The problem at this site is to cover exposed hydrophobic side chains on a set of strands while accommodating the charges and backbone groups around them. The target is a bacterial integron gene cassette protein, and the binder is a nanobody. All structures here are models, and every rise, fall or lack of change in affinity is a computational estimate.

Target: MKFQNQPSVCFGIKESKGEFDGKAFSSTTFYLPADMAGNQSGRAIGVVTTPHKFGDASEFAKWAHLEKSFPVGGVPVLCDFDVVAGRDANGKDQAKLMLVGIRPAPANKG

Starting nanobody: EVQLVESGGGVVQPGGSLRLSCVASRITFSFGLMAWYRQTPGNQRDWLATIPRSGSTLYADSVKGRFTVSRDNAKNTVYLQMNSLRPEDTALYYCRDMIRDYWGQGTLVTVSS

Predicted starting complex, target first:
């Protein structure tokens, strides 16, 4: 199931390219917000990020002009996601979230 | 500081129905991609349903046709209507913001005679 134009904030990007064990790799990783989990043993305060790959390493350069915005509140973005339903090895239902598009949000956001 | 609070759990007989609610607050960074999960006594969390802000829906095969996810974007609320409940539906039910990987505290549903 695909859905588009989901608003978020990107706090960082990281390119990765090279070769390991005869296999090339090329990616760009986008760091989107997640909350620190509380549980019955205690509370948590703050924001962390989780990594989401999208595109190859060349995607990084498209964002380089926004470098100064990332550490100062991040870059507002629109994300496209795909959710794939399936089952794990034990037959339990699960869903995998995949980032399939990301771009800076429009300036008239409010 | 997103907060998700589930409610509507309780004890119900087999064949009964419950409607769960999940109210989100401080959702400035929320993607609006919400999901319901449940955790059985074996400590595994099972995905049940996903609903983006647009209202399209995706269901796990195990609950398709019995459970319906919906949302009221004006109230920042997601619902899970559970019908034809069975004893195996007994679990702690969570809502989750799938993008931010944030979970509520859960609401307990018990299906027993």
């Amino acid at each position: 199931m695909k859905f588009q134009n989901q608003p978020s904030v990107c706090f960082g990007i990281k390119e990765s390219k090279g070769e390991f064990d005869g296999k090339a790799f090329s990616s760009t990783t986008f760091y989107l917000p997640a909350d620190m989990a509380g549980n019955q043993s205690g509370r948590a305060i703050g924001v962390v990020t989780t990594p989401h790959k999208f595109g190859d390493a060349s995607e990084f350069a498209k964002w380089a002009h926004l470098e100064k915005s990332f550490p100062v509140g991040g870059v507002p973005v629109l994300c496209d996601f795909d959710v794939v339903a399936g089952r794990d090895a034990n037959g339990k239902d699960q869903a995998k979230l995949m980032l399939v598009g990301i771009r800076p949000a429009p300036a008239n956001k409010g | 500081e997103v907060q998700l609070v589930e409610s509507g759990g309780g004890v119900v007989q087999p064949g009964g129905s419950l409607r769960l609610s999940c109210v989100a607050s401080r959702i400035t960074f929320s993607f609006g991609l919400m999901a319901w999960y449940r955790q059985t006594p074996g400590n595994q969390r099972d995905w049940l349903a996903t609903i983006p802000r647009s209202g399209s829906t995706l269901y796990a095969d195990s609950v398709k046709g019995r459970f319906t996810v919906s949302r009221d974007n004006a109230k920042n609320t997601v619902y899970l209507q559970m019908n034809s409940l069975r004893p195996e539906d007994t679990a702690l039910y969570y809502c989750r913001d799938m993008i931010r990987d944030y979970w509520g505290q859960g609401t307990l549903v018990t299906v027993s005679s």

Numbering runs sequentially along each chain, without an antibody scheme. Each step changes the binder and is compared with the reference, the best design so far.

## Step 1: positions 32 and 102

With glycine 32 to aspartate in CDR1 and tyrosine 102 to phenylalanine in CDR3, predicted affinity holds about level. Asp32 rests against target Gln6, and Phe102 still meets target Asp35. The pose shifts, however, and the framework loses hydrogen bonds to target Asp93, perhaps cancelling any gain. The starting design remains the reference.

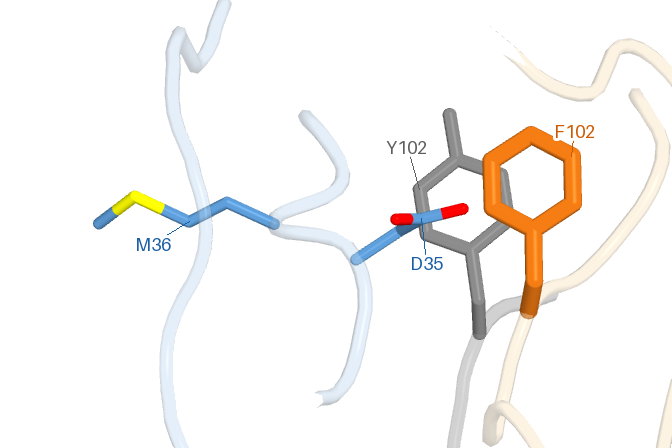
Tyrosine 102 to phenylalanine near target Asp35 and Met36, with the old side chain gray, the new one orange and target residues blue. The close-ups each come from a single predicted structure, whose polar contacts are dashed; only those that persist from model to model count as bonds in the text.

## Step 2: positions 50 and 58

Changing threonine 50 to isoleucine and leucine 58 to isoleucine, both in CDR2, makes predicted affinity fall. Leu58 lies against target Met1, Val83 and Ala85, while Thr50 only grazes that patch. Isoleucine branches closer to the backbone than leucine and may fit less well, but no reliable complex emerges to check this.

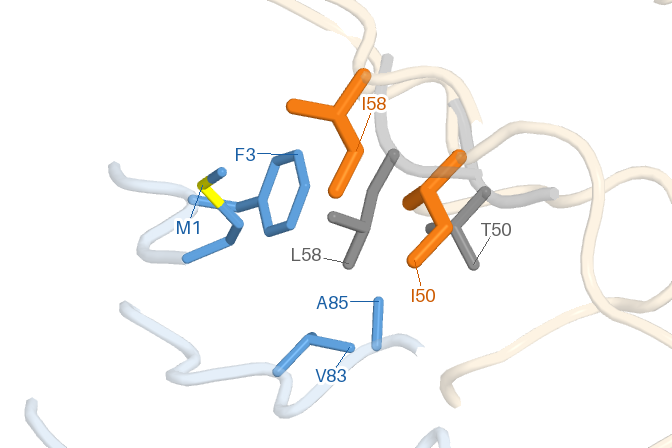
Leucine 58 to isoleucine and threonine 50 to isoleucine, with target Met1, Phe3, Val83 and Ala85.

## Step 3: positions 30, 56 and 58

Serine 30 to aspartate, serine 56 to phenylalanine and leucine 58 to tyrosine come together, and predicted affinity falls. Both serines are peripheral, brushing target Pro7 and Met1 respectively. Two new rings could crowd the surface around Met1, although the binder's placement is too uncertain to tell.

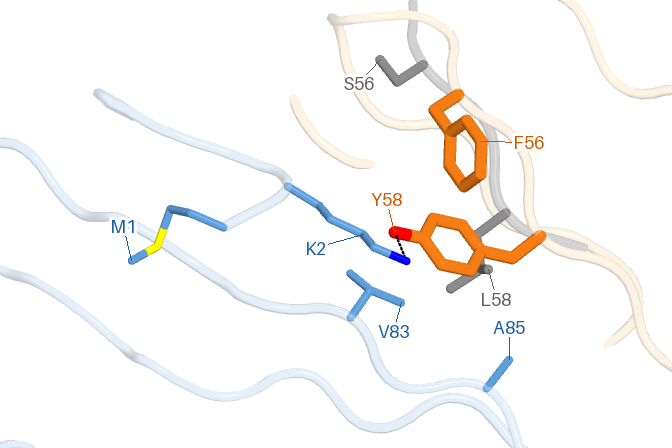
Leucine 58 to tyrosine and serine 56 to phenylalanine beside target Met1, Lys2, Val83 and Ala85.

## Step 4: positions 53, 58 and 102

After arginine 53 to lysine, leucine 58 to phenylalanine and tyrosine 102 to threonine, predicted affinity falls. Arg53 hardly reaches target Gln6, so the likelier costs are a rigid ring on the target's Val83 patch and a shorter side chain against its Asp35. The model gives no dependable arrangement.

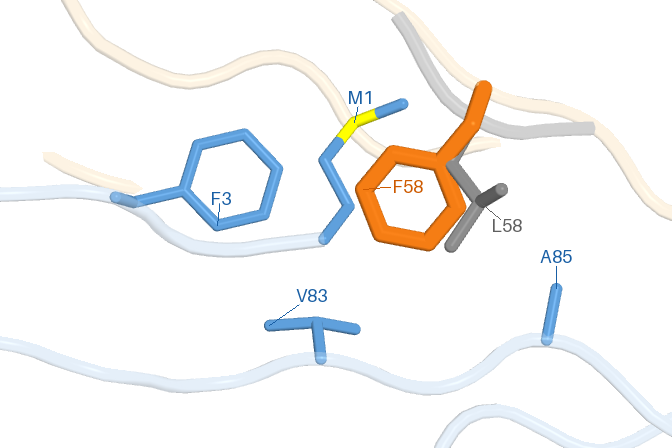
Leucine 58 to phenylalanine among target Met1, Phe3, Val83 and Ala85.

## Step 5: positions 29 and 99

Phenylalanine 29 to leucine is paired with isoleucine 99 to threonine. Predicted affinity falls, and the docking becomes uncertain. Phe29 has no consistent target contact, whereas Ile99, in CDR3, sits against target Phe81. A smaller, polar threonine probably covers that ring poorly.

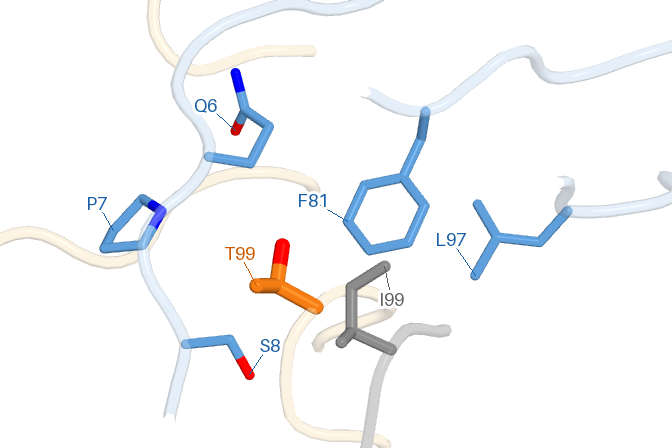
Isoleucine 99 to threonine, with target Gln6, Pro7, Ser8, Phe81 and Leu97.

## Step 6: positions 56, 58 and 100

For serine 56 to arginine, leucine 58 to proline and arginine 100 to phenylalanine, predicted affinity falls. Arg100 runs along target Pro33 to Asp35, forming a salt bridge and a backbone hydrogen bond with the aspartate. Phenylalanine cannot pair with that charge, and proline may distort the strand at 58. With no trustworthy pose, the causes stay entangled.

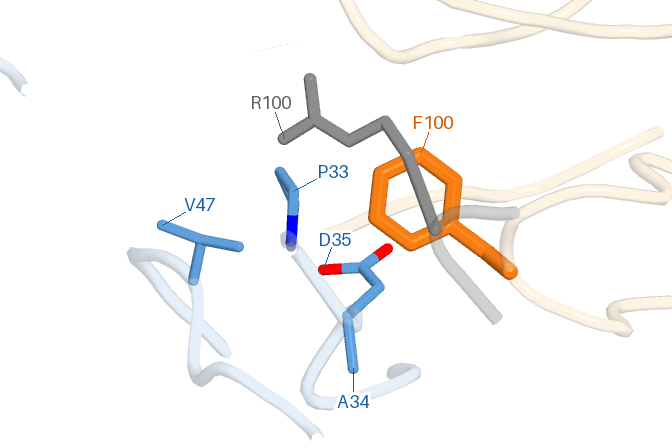
Arginine 100 to phenylalanine beside target Pro33, Ala34, Asp35 and Val47.

## Step 7: positions 33, 56 and 99

Leucine 33 to alanine, serine 56 to tryptophan and isoleucine 99 to valine together make predicted affinity fall. Leu33 covers target Phe3 and Ile99 covers target Phe81, so shortening both plausibly leaves those rings underpacked. The bulky tryptophan may also interfere, but the complex is too poorly defined to say. The reference is still the starting design.

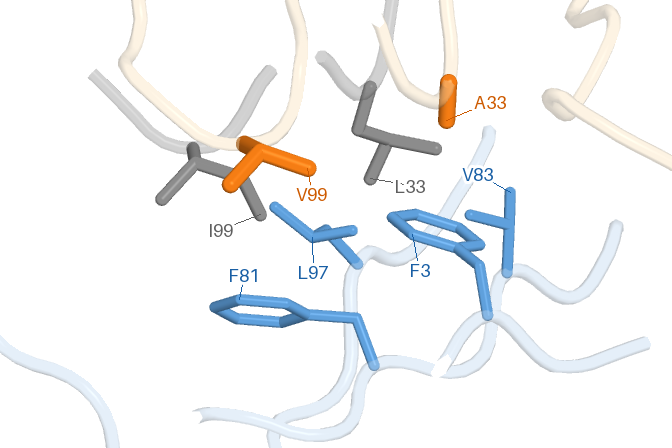
Isoleucine 99 to valine and leucine 33 to alanine, with target Phe3, Phe81, Val83 and Leu97.

## Step 8: positions 52 and 99

With proline 52 to asparagine and isoleucine 99 to leucine, predicted affinity rises. Leu99 extends the contact with target Phe81 to Phe3 and Leu97, while Asn52 keeps target Phe3 and adds Met1. The binder's Leu33 also reaches target Val83. Fuller coverage of the hydrophobic surface probably explains the gain, though neither change is isolated. Both enter the reference.

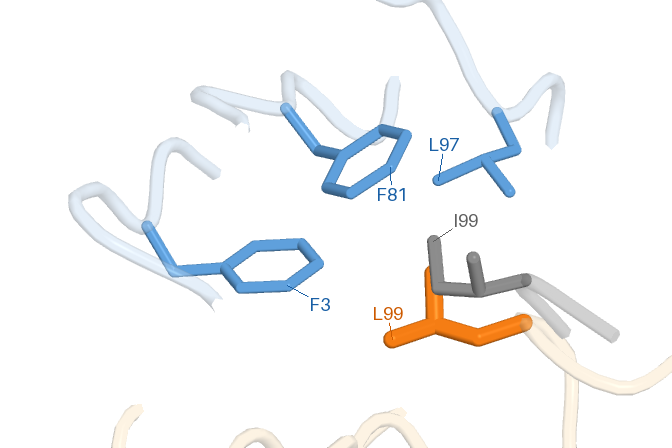
Isoleucine 99 to leucine among target Phe3, Phe81 and Leu97.

## Step 9: positions 57 and 99

On introducing threonine 57 to tyrosine and leucine 99 to methionine, predicted affinity falls. Position 57 only skims target Met1 with either side chain. Met99 keeps both target phenylalanines but trades Leu97 for polar Gln6, suggesting that its flexible chain fits the hydrophobic cluster less snugly.

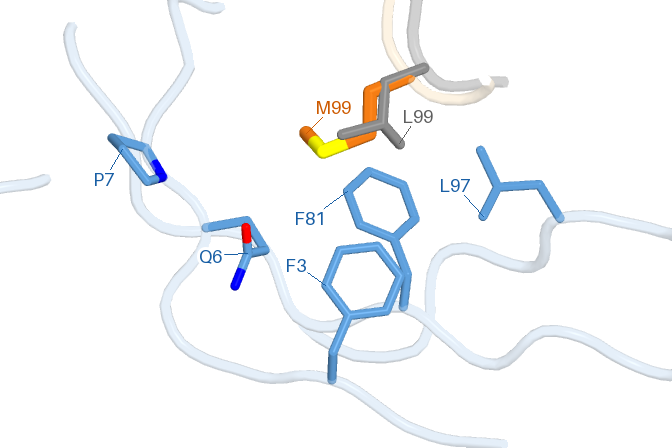
Leucine 99 to methionine, with target Phe3, Gln6, Pro7, Phe81 and Leu97.

## Step 10: positions 58 and 100

Leucine 58 to isoleucine joins arginine 100 to tryptophan, and predicted affinity falls sharply. This reshapes the contact with target Val83 to Ala85 and puts a large ring where arginine pairs with target Asp35. Either could be responsible, as no convincing binding mode remains.

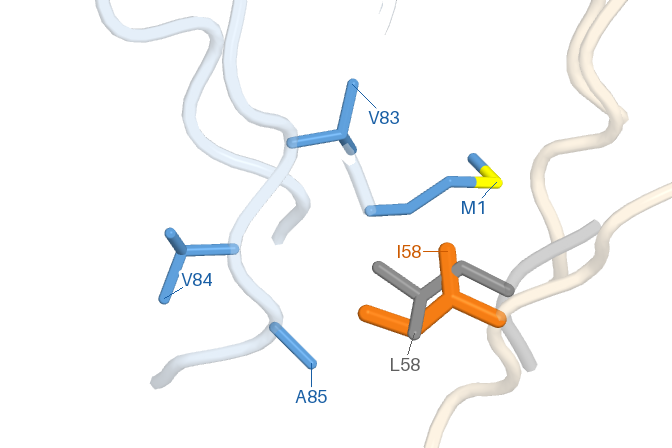
Leucine 58 to isoleucine against target Met1, Val83, Val84 and Ala85.

## Step 11: positions 30, 32 and 56

The changes are serine 30 to glycine, glycine 32 to lysine and serine 56 to asparagine. Predicted affinity rises. Two previously idle CDR1 positions engage: Gly30 makes a backbone hydrogen bond to target Asp35, and Lys32 lies on target Phe3, presumably through its aliphatic stem. Asn56 retains target Met1, and the binder's Glu1 gains target Ala37, Arg43 and Ala44.

These gains apparently outweigh the loss of Arg100's salt bridge and backbone bond to target Asp35, and of Leu99's contact with target Phe3. All three changes are carried forward.

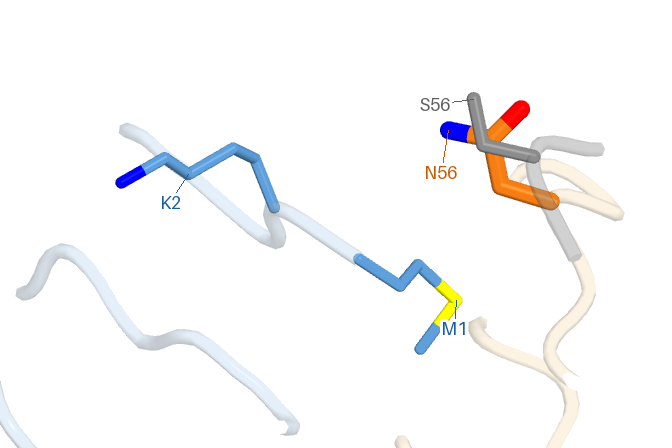
Serine 56 to asparagine beside target Met1 and Lys2.

## Step 12: positions 30 and 99

With glycine 30 to serine and leucine 99 to valine, predicted affinity falls steeply, leaving no well-defined complex. Valine is probably too short to span target Phe81 and Leu97. Serine, though present in earlier references, may disfavor the backbone shape that lets Gly30 bond to target Asp35.

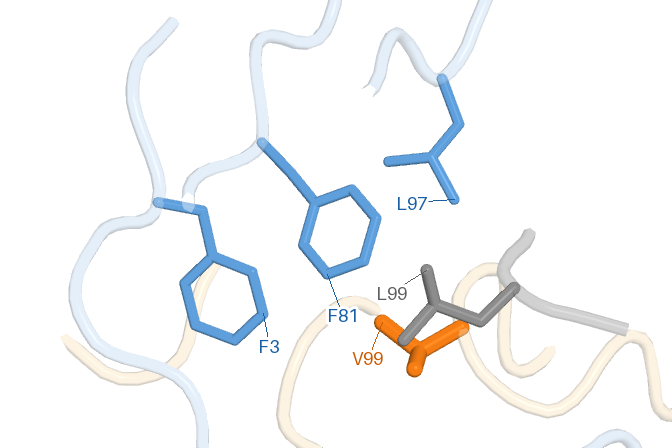
Leucine 99 to valine, with target Phe3, Phe81 and Leu97.

## Step 13: positions 30, 57 and 58

Combining glycine 30 to glutamine, threonine 57 to serine and leucine 58 to isoleucine makes predicted affinity fall a long way. Gln30 lacks the bond to target Asp35, Ile58 loses target Val84, and Ser57 stays marginal. The binder's Glu1 also releases its target contacts. A new salt bridge from framework Asp61 to target Arg87 apparently cannot compensate.

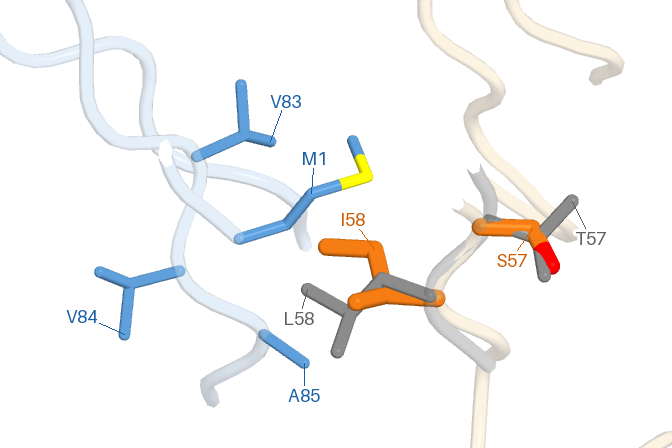
Leucine 58 to isoleucine and threonine 57 to serine near target Met1, Val83, Val84 and Ala85.

## Step 14: positions 52 and 100

After asparagine 52 to glycine and arginine 100 to isoleucine, predicted affinity rises. Gly52 largely withdraws from target Met1 and Phe3, and the binder's Asn56 takes over the hydrogen bond to the target's Lys2 backbone. Ile100 keeps target Ala34 but leaves Asp35. The arginine had already lost its salt bridge, so a compact hydrophobe may suit this spot better, but the contacts alone do not explain the gain. This becomes the reference.

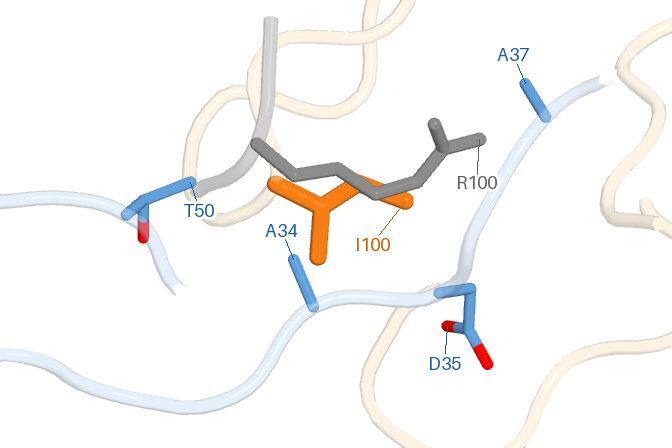
Arginine 100 to isoleucine near target Ala34, Asp35, Ala37 and Thr50.

## Step 15: positions 50 and 100

Threonine 50 to isoleucine comes with isoleucine 100 to phenylalanine, and predicted affinity falls markedly. Both add contacts, Ile50 with target Phe3 and Val83, and Phe100 with target Pro33. Yet the binder's Lys32 leaves Phe3, its Leu33 leaves Val83, and its Arg45 loses a backbone bond to target Gln94. The added bulk may displace existing packing.

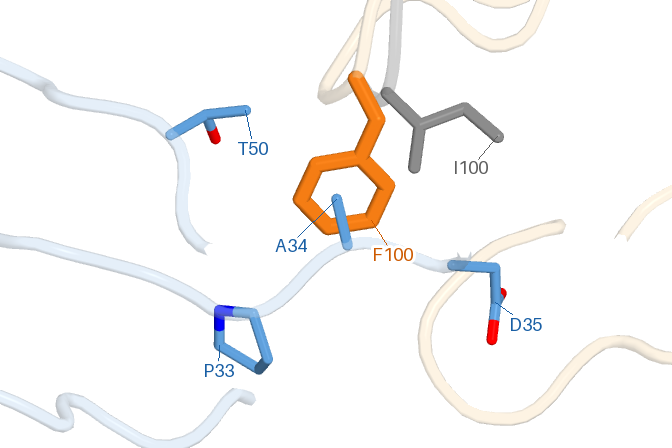
Isoleucine 100 to phenylalanine beside target Pro33, Ala34, Asp35 and Thr50.

## Step 16: positions 53 and 100

With arginine 53 to asparagine and isoleucine 100 to valine, predicted affinity falls. Asn53 engages target Gln6 and Pro7, and Val100 keeps target Ala34 while adding a backbone bond to Asp35. But the pose moves and the binder's Glu1 loses target Ala37, Arg43 and Ala44, which may cost more than the new contacts supply.

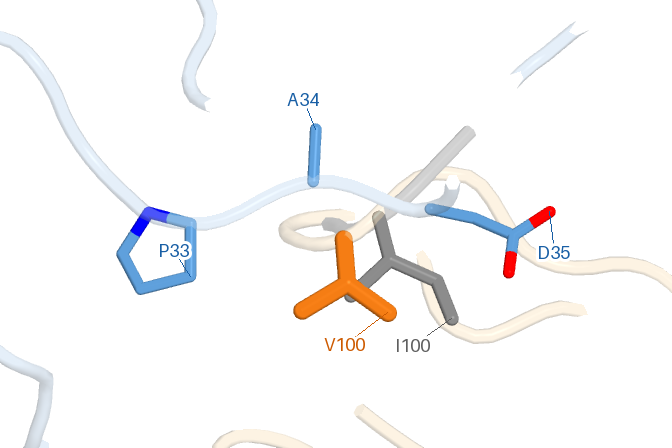
Isoleucine 100 to valine, with target Pro33, Ala34 and Asp35.

## The resulting design

The best design comes from step 14, with a confidently modelled interface and predicted affinity far above the start. It carries Gly30, Lys32, Gly52, Asn56, Leu99 and Ile100.

Its sequence: EVQLVESGGGVVQPGGSLRLSCVASRITFGFKLMAWYRQTPGNQRDWLATIGRSGNTLYADSVKGRFTVSRDNAKNTVYLQMNSLRPEDTALYYCRDMLIDYWGQGTLVTVSS

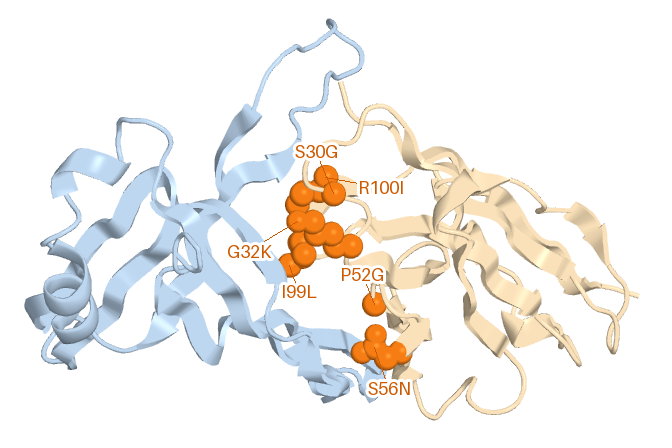
The whole final complex, target pale blue and binder pale orange, with side chains that differ from the start as orange spheres.

## What this target wants

The predictions favor leucines on the target's hydrophobic strands: Leu33 on Phe3 and Val83, Leu58 on Met1 and Val83, and Leu99 on Phe81 and Leu97. Binder Lys32 also covers Phe3, and compact Ile100 suits target Ala34.

Around this core, they favor backbone hydrogen bonds from binder residues 28 to 30 to target Asp35, with glycine at 30, and an Asn56 bond to the target's Lys2 backbone beside a small residue 52. The framework contributes too: Glu1 and Val2 engage the target loop around Ala37, Asp46 pairs with target Lys92, and Trp47 and Ser62 hold target Asp93.

Since changes always came in groups, the cautions are inferences. The predictions disfavor replacing Leu58, shortening or adding polarity at 99, large side chains at 56, aromatic rings at 100, and isoleucine at 50, and they favor preserving the contacts made by the binder's N-terminus.